# A nanobody against the MgtE N-terminal domain

The target is a Brachyspira protein, possibly a single domain of it, that contains the N-terminal domain of the magnesium transporter MgtE. The site is mostly helical, mixing leucines, an isoleucine and a tryptophan with many acidic side chains.

Target sequence: MLKELLLPEIEDLIEQNQWEDISEILSLWQEAETADLITSIKKNEDKINIFKTLPKEYSIKVFPELVSIDQEHIIESMTDDEKKRIT

Starting nanobody: QVQLVESGGGLVQAGGSLRLSCAASERLSSILIMGWFRQAPGKEREFVAAISRRRDRTDYADSVKGRFTISRDNNKNTISLQMNSLKPEDTAVYYCAALGRSTPSISDEDSYHWGQGTQVTVSS

Predicted starting complex, target first:
């Protein structure tokens, strides 16, 4: 299936630090699909970078779709002001 | 908008070969993955092969593994499907498909970009 090659394609963009490209790709998807992709990323640093690069209104909708451990790691990386935006 | 145009279909004897091509529109930088599907009369559309834009990672359906080879041309705007050792059961309309940056759902294959198809007929 075409979608099975998608994670490797995103991982290549991560290796090249193409964060804006990743954000443009992901922000068109349904929020649950983006959350599932973030689950599949191995490094917590990369999960955090992807999430913080998403458009803010979109990321607010993605956050509740994340698994609990990823939510915890992302919250731990945030300032108090950033945390207030995620309810 | 991405437009996909297939070519190379035709009639061939069993055991023969064909090479299909698919050209994408000038917005190829927006393409992440391209591939081939096929649909025989009265059957559901089935996956054949896929290739990624970066590093040319490939995937194949079990039914075509070892006989078909997907590749990308140097300009990265065109993919090809080399079909060897063709069998009558390979008879189908072959569709080019692309998953791009503008694809609104990766779970819904209908939302992918689709070509109009090219007929491949393998006679016994």
């Amino acid at each position: 299936m075409l979608k099975e090659l998608l994670l490797p394609e995103i991982e290549d963009l991560i290796e090249q630090n193409q964060w804006e490209d990743i954000s443009e790709i992901l922000s068109l998807w349904q929020e649950a699909e983006t959350a599932d992709l973030i689950t599949s990323i191995k490094k917590n640093e990369d999960k955090i970078n992807i999430f913080k690069t998403l458009p803010k209104e979109y990321s607010i909708k993605v956050f509740p779709e994340l698994v609990s451990i990823d939510q915890e790691h992302i919250i731990e990386s945030m300032t108090d002001d950033e945390k207030k935006r995620i309810t | 908008q991405v437009q996909l145009v297939e070519s190379g279909g035709g009639l061939v004897q069993a055991g023969g070969s064909l090479r299909l091509s698919c050209a994408a529109s000038e917005r190829l930088s927006s393409i992440l993955i391209m591939g081939w599907f096929r649909q025989a009369p009265g059957k559901e559309r089935e996956f054949v092969a896929a290739i990624s834009r970066r590093r040319d990672r490939t995937d194949y359906a079990d039914s075509v593994k070892g006989r078909f080879t997907i590749s990308r041309d140097n300009n990265k705007n065109t993919i090809s499907l080399q079909m060897n050792s063709l069998k009558p059961e390979d008879t189908a309309v072959y569709y080019c498909a692309a998953l791009g940056r503008s694809t609104p759902s990766i779970s819904d294959e209908d939302s992918y970009h689709w070509g109009q198809g090219t007929q491949v007929t393998v006679s016994s």

Numbering runs sequentially along each chain, without an antibody scheme. Every structure and binding effect here comes from computation, with nothing measured. Each variant carries nanobody substitutions and is compared with the parent sequence, the best design so far.

## The leucine patch and the tryptophan surface

The first variant combines I33M, I51V, A97D and R101I. I33 in CDR1 rests on target L2, L5 and L6, while I51 and A97 graze L5 and L2. R101 in CDR3 lies against target I25 and forms a salt bridge with D21. The variant ranks lower and has no reliable pose. Losing the bridge or putting charge near a leucine could contribute.

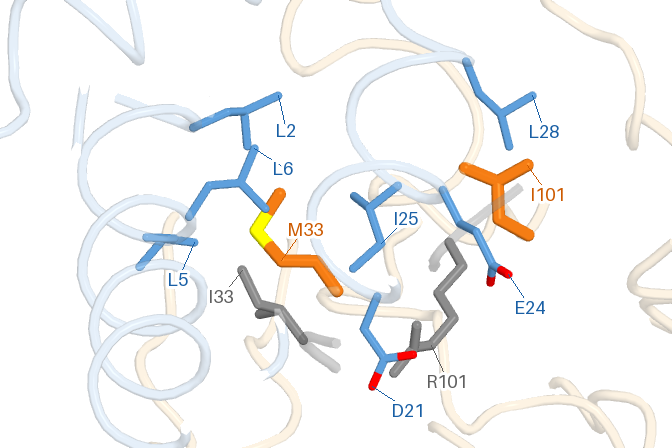
I33M and R101I near target L2, L5, L6, D21 and I25, with old side chains gray, new ones orange and target residues blue. Only one of the repeated predictions is pictured each time, with dashes for its possible hydrogen bonds; some don't hold up in repeat predictions, and the text doesn't count them.

L99F changes a CDR3 leucine that lightly touches target L2, K3 and L6. It is expected to reduce affinity. The binding geometry is uncertain, but the ring may be too bulky here.

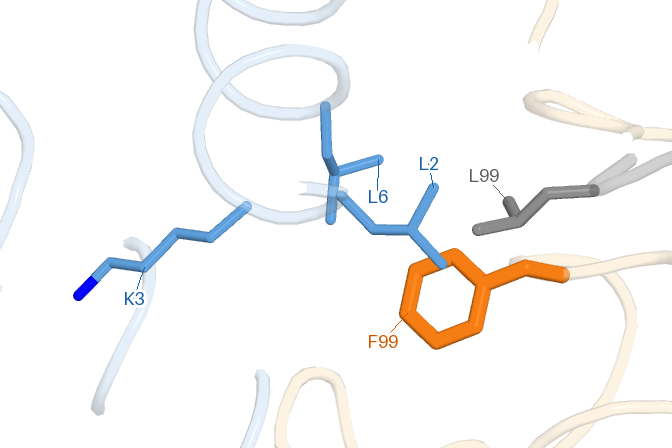
L99F beside target L2, K3 and L6.

I106R replaces a CDR3 side chain nestled against target L6, W29 and E33. This is computed to be unfavorable, with no dependable pose. Although arginine could pair with E33, the leucine and tryptophan probably suit an uncharged neighbor.

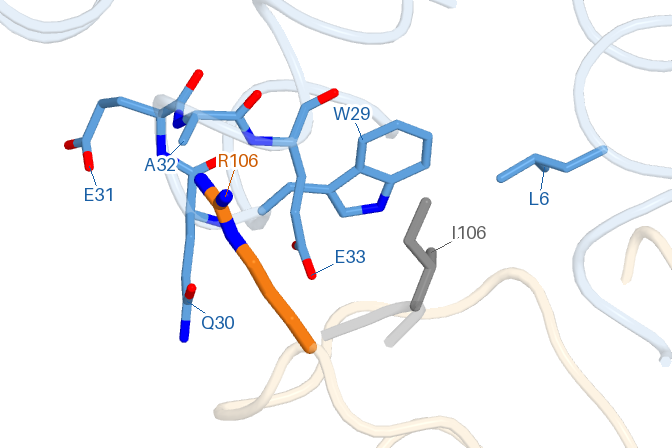
I106R, overlaid on the parent's pose, near target L6, W29 and E33.

R53K and L99G alter light contacts, R53's with target E9 and L99's with L2, K3 and L6. The pair ranks lower and cannot be placed with confidence. Lysine keeps the charge, so stripping away the leucine is the likelier cause, though neither is tested alone.

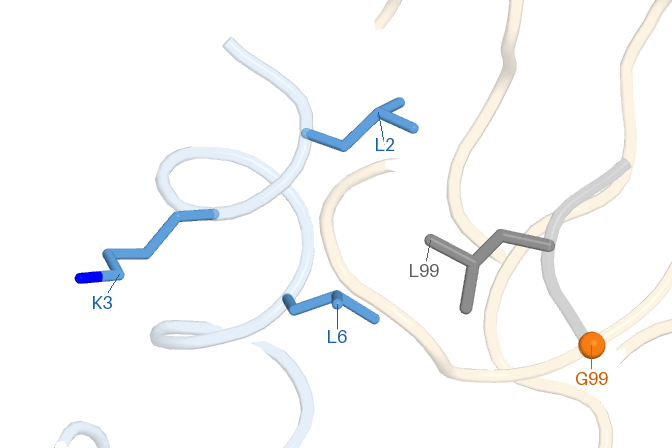
L99G beside target L2, K3 and L6.

## The acidic rim

Next come R57K, D59R, S107K and E109W. In CDR2, R57 touches target P8 and pairs with D12, while D59 sits near the like-charged E4. In CDR3, S107 hydrogen-bonds to target E33 and E109 brushes M1. The set is expected to reduce affinity. R59 gains a salt bridge to E4, but K57 loses the one to D12, and K107 keeps only its backbone bond. Nanobody F37 and A50 also leave target L2, so the losses seem to outweigh the new charge pair.

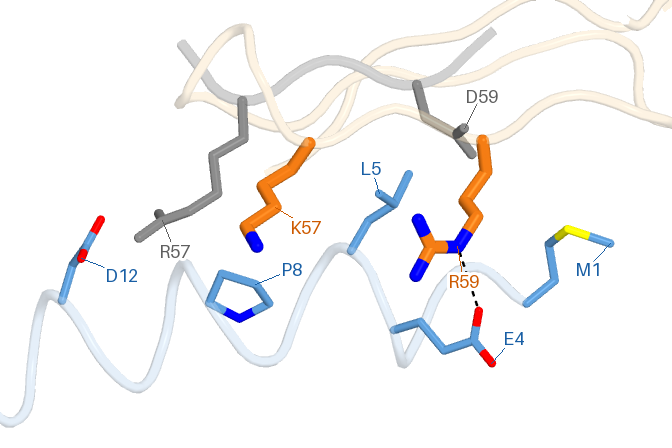
D59R and R57K near target E4, L5, P8 and D12.

Another variant brings together L32M, R57G, A97K and P104S. L32 lies on target I25, R57 engages P8 and D12, A97 skims L2, and P104 skims L28, W29, Q30 and E33. It ranks far lower, without a trustworthy pose. Removing the arginine, adding charge near L2 and loosening CDR3 are all possible reasons.

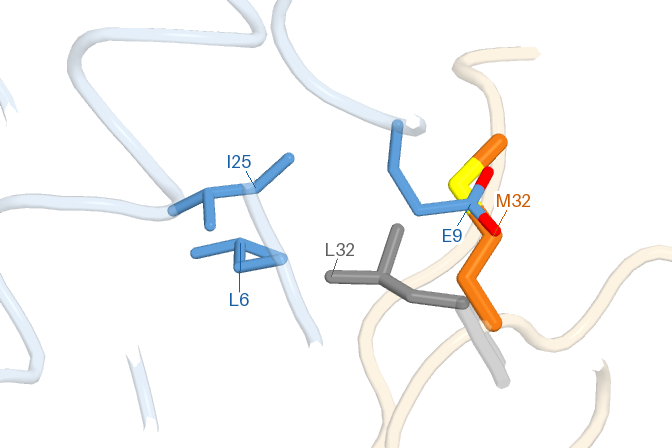
L32M near target L6, E9 and I25.

R53G and S107T change an arginine that just reaches target E9 and the serine bonded to target E33. Together they are computed to be favorable, and this variant becomes the parent sequence. T107 keeps the hydrogen bonding and also leans on E33, plausibly through its added methyl group. G53 stays near E9, while nanobody R54 stops packing against D12. Either substitution could account for the gain.

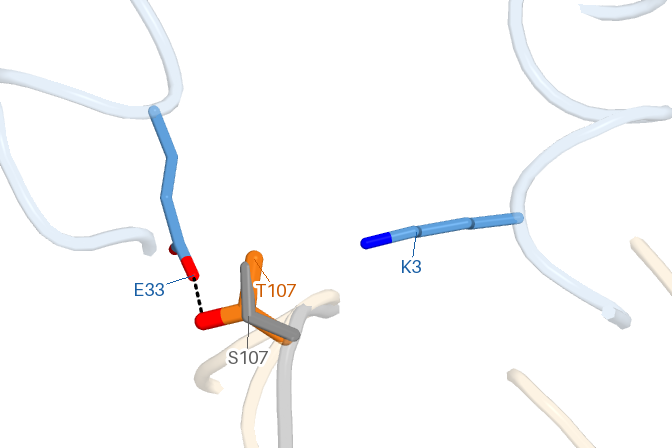
S107T beside target K3 and E33.

## Target L2 and the CDR2 turn

L99Q puts an amide in place of the leucine, which now grazes only target L2. It is expected to reduce affinity sharply. Q99 lightly touches L2 and L6, so the contacts explain little. A polar group may be poorly accommodated among these leucines.

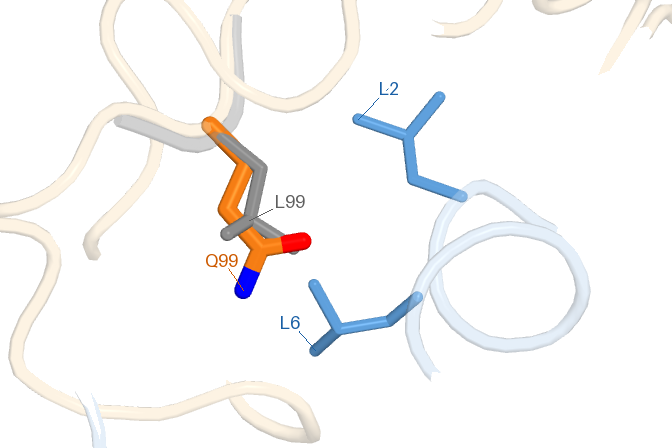
L99Q beside target L2 and L6.

S52G removes a CDR2 side chain that touches and hydrogen-bonds to target E9. The variant ranks higher and is carried forward. The backbones of nanobody G53 and R54 now bond to E9, and L32 reaches target L6, although R57 loses its salt bridges to E9 and D12. Glycine probably makes room for the carboxylate to meet the loop's backbone amides.

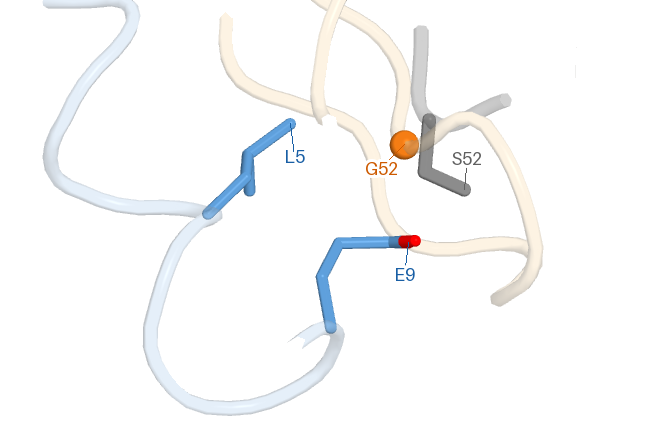
S52G beside target L5 and E9.

G35A, I51V, G53D and Y112R arrive together. G35 and I51 sit at the edges of target L2 and L5, G53 bonds to E9 through its backbone, and Y112 rests on L2. The combination is computed to be strongly unfavorable, and its pose is unresolved. Aspartate could repel E9, and arginine would be a poor substitute for a ring against leucine.

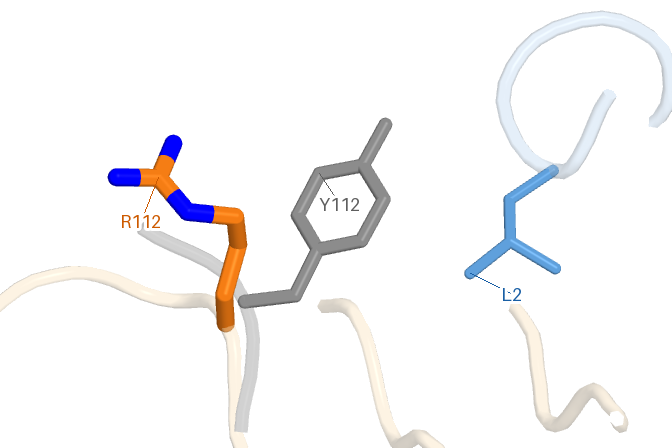
Y112R, overlaid on the parent's pose, beside target L2.

The next variant carries G35K, I51F, G52S and T58V. All replace marginal contacts: G35 with target L2, the others with L5, and G52 also with E9. It ranks far lower. S52 regains its bond to E9, but K35 and F51 find no lasting partner, and nanobody I33, F37 and A50 all lose target L2. The larger side chains may disturb the surface that holds this leucine.

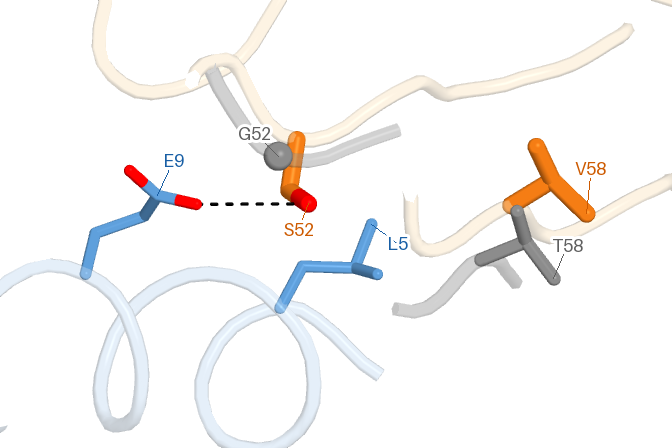
G52S and T58V near target L5 and E9.

I51Q by itself changes a residue that only brushes target L5. It is computed to be neutral, so the parent sequence stays. Q51 touches L5 just as lightly, and neighboring A50 now meets that leucine. Position 51 appears to contribute little directly.

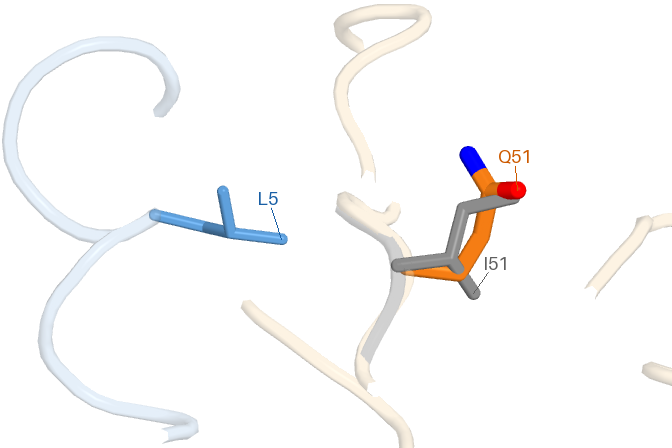
I51Q beside target L5.

## CDR3 across target W29 and I25

I51Q returns with G100L, I106P and D110E. I51 grazes target L5, and G100 and D110 have no stable partner. I106 covers target L6, W29 and E33, with a backbone bond to E33. The set is expected to enhance affinity and becomes the parent sequence. P106 covers the same residues and nanobody L99 settles onto target L2, while L100 and E110 make no lasting contact. Backbone bonds from positions 106 and 107 to E33 disappear, as does L32's contact with L6. Proline may stiffen the loop usefully, but its effect is not isolated.

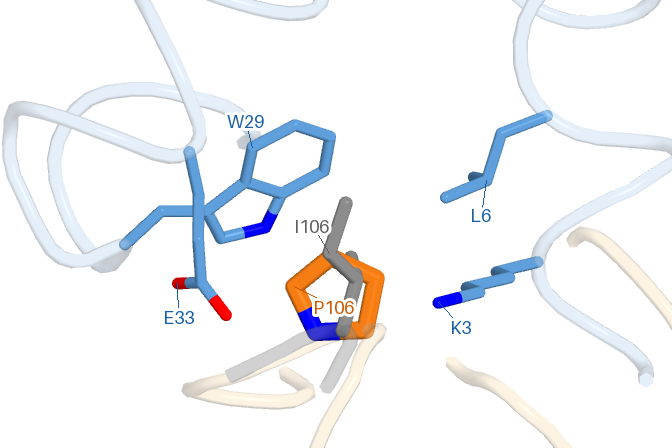
I106P near target K3, L6, W29 and E33.

G53V and P106R replace the glycine bonded to target E9 and the proline on L6, W29 and E33. The result ranks far lower. V53 keeps the backbone bond, and nanobody R54 trades its D12 salt bridge for one with E9. R106 only brushes E33, leaving L6 and W29 behind. That lost packing is a likely cause, consistent with I106R.

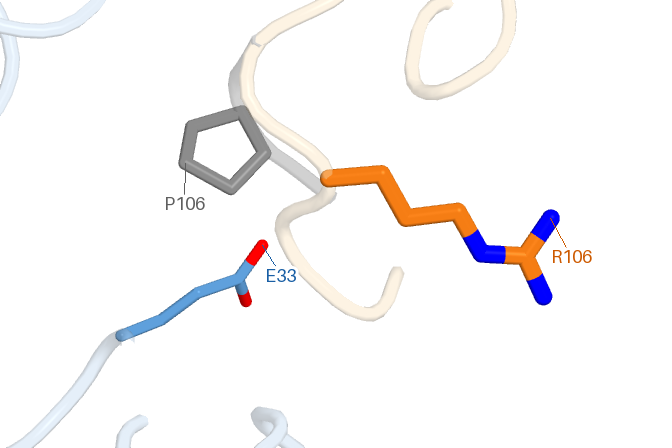
P106R beside target E33, with the parent overlaid on the variant's pose.

R101L changes the arginine that pairs with target D21 and lies along I25. A large reduction in affinity is expected. L101 still touches I25 but cannot form the salt bridge. The G53 bond to target E9 and the R54 bridge to D12 also vanish. The charge pair probably helps position the whole nanobody.

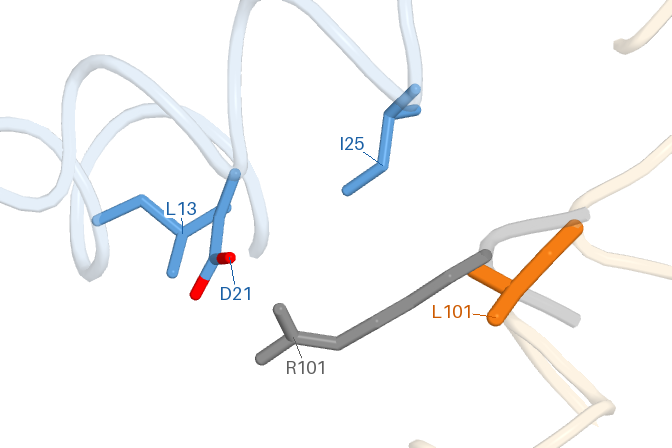
R101L near target L13, D21 and I25.

L32I, G53L, L99V and P106Y alter contacts with target I25, E9, L2 and the L6/W29/E33 surface, respectively. They are computed to be unfavorable. These contacts all persist, I32 adds target E9, and Y106 adds K3 and a hydrogen bond to the E33 backbone. The contacts do not explain the drop, so a richer interface need not rank higher.

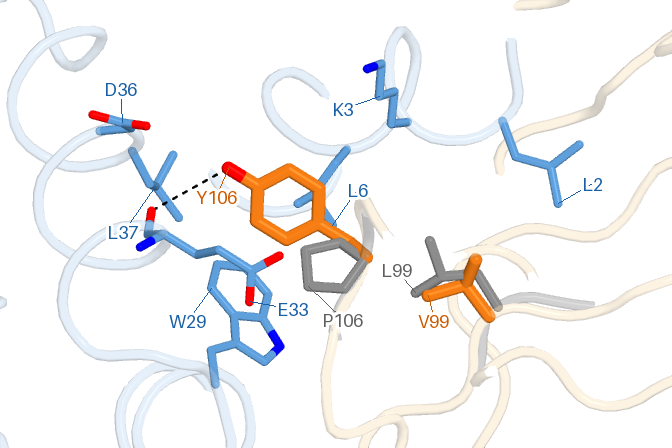
P106Y and L99V near target L2, K3, L6, W29 and E33.

## What this target wants from a binder

The best design carries I51Q, S52G, R53G, G100L, I106P, S107T and D110E. It ranks far higher than the starting nanobody, and its predicted interface is confident.

Best design: QVQLVESGGGLVQAGGSLRLSCAASERLSSILIMGWFRQAPGKEREFVAAQGGRRDRTDYADSVKGRFTISRDNNKNTISLQMNSLKPEDTAVYYCAALLRSTPSPTDEESYHWGQGTQVTVSS

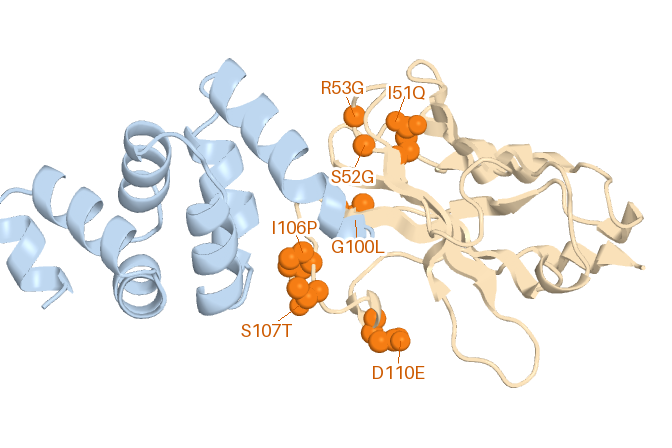
The whole final complex, with the target pale blue, the nanobody pale orange and side chains that differ from the start as orange spheres.

The predictions favor a nonpolar cradle for target L2, formed by nanobody I33, F37, A50, L99 and Y112. Leucine outranks both phenylalanine and glutamine at position 99. A compact nonpolar residue at 106, proline in the best design, suits target L6 and W29.

Around this core, the predictions favor arginine at 101 for target D21, and the best design retains R54 and R57 against E9, D12 and E15. Glycine at 52 appears to let the CDR2 backbone hold target E9, while the small hydroxyl-bearing S105 and T107 meet E33.

The predictions argue against arginine at 106, losing the charge at 101, and combinations that crowd target L2 or place charge beside it.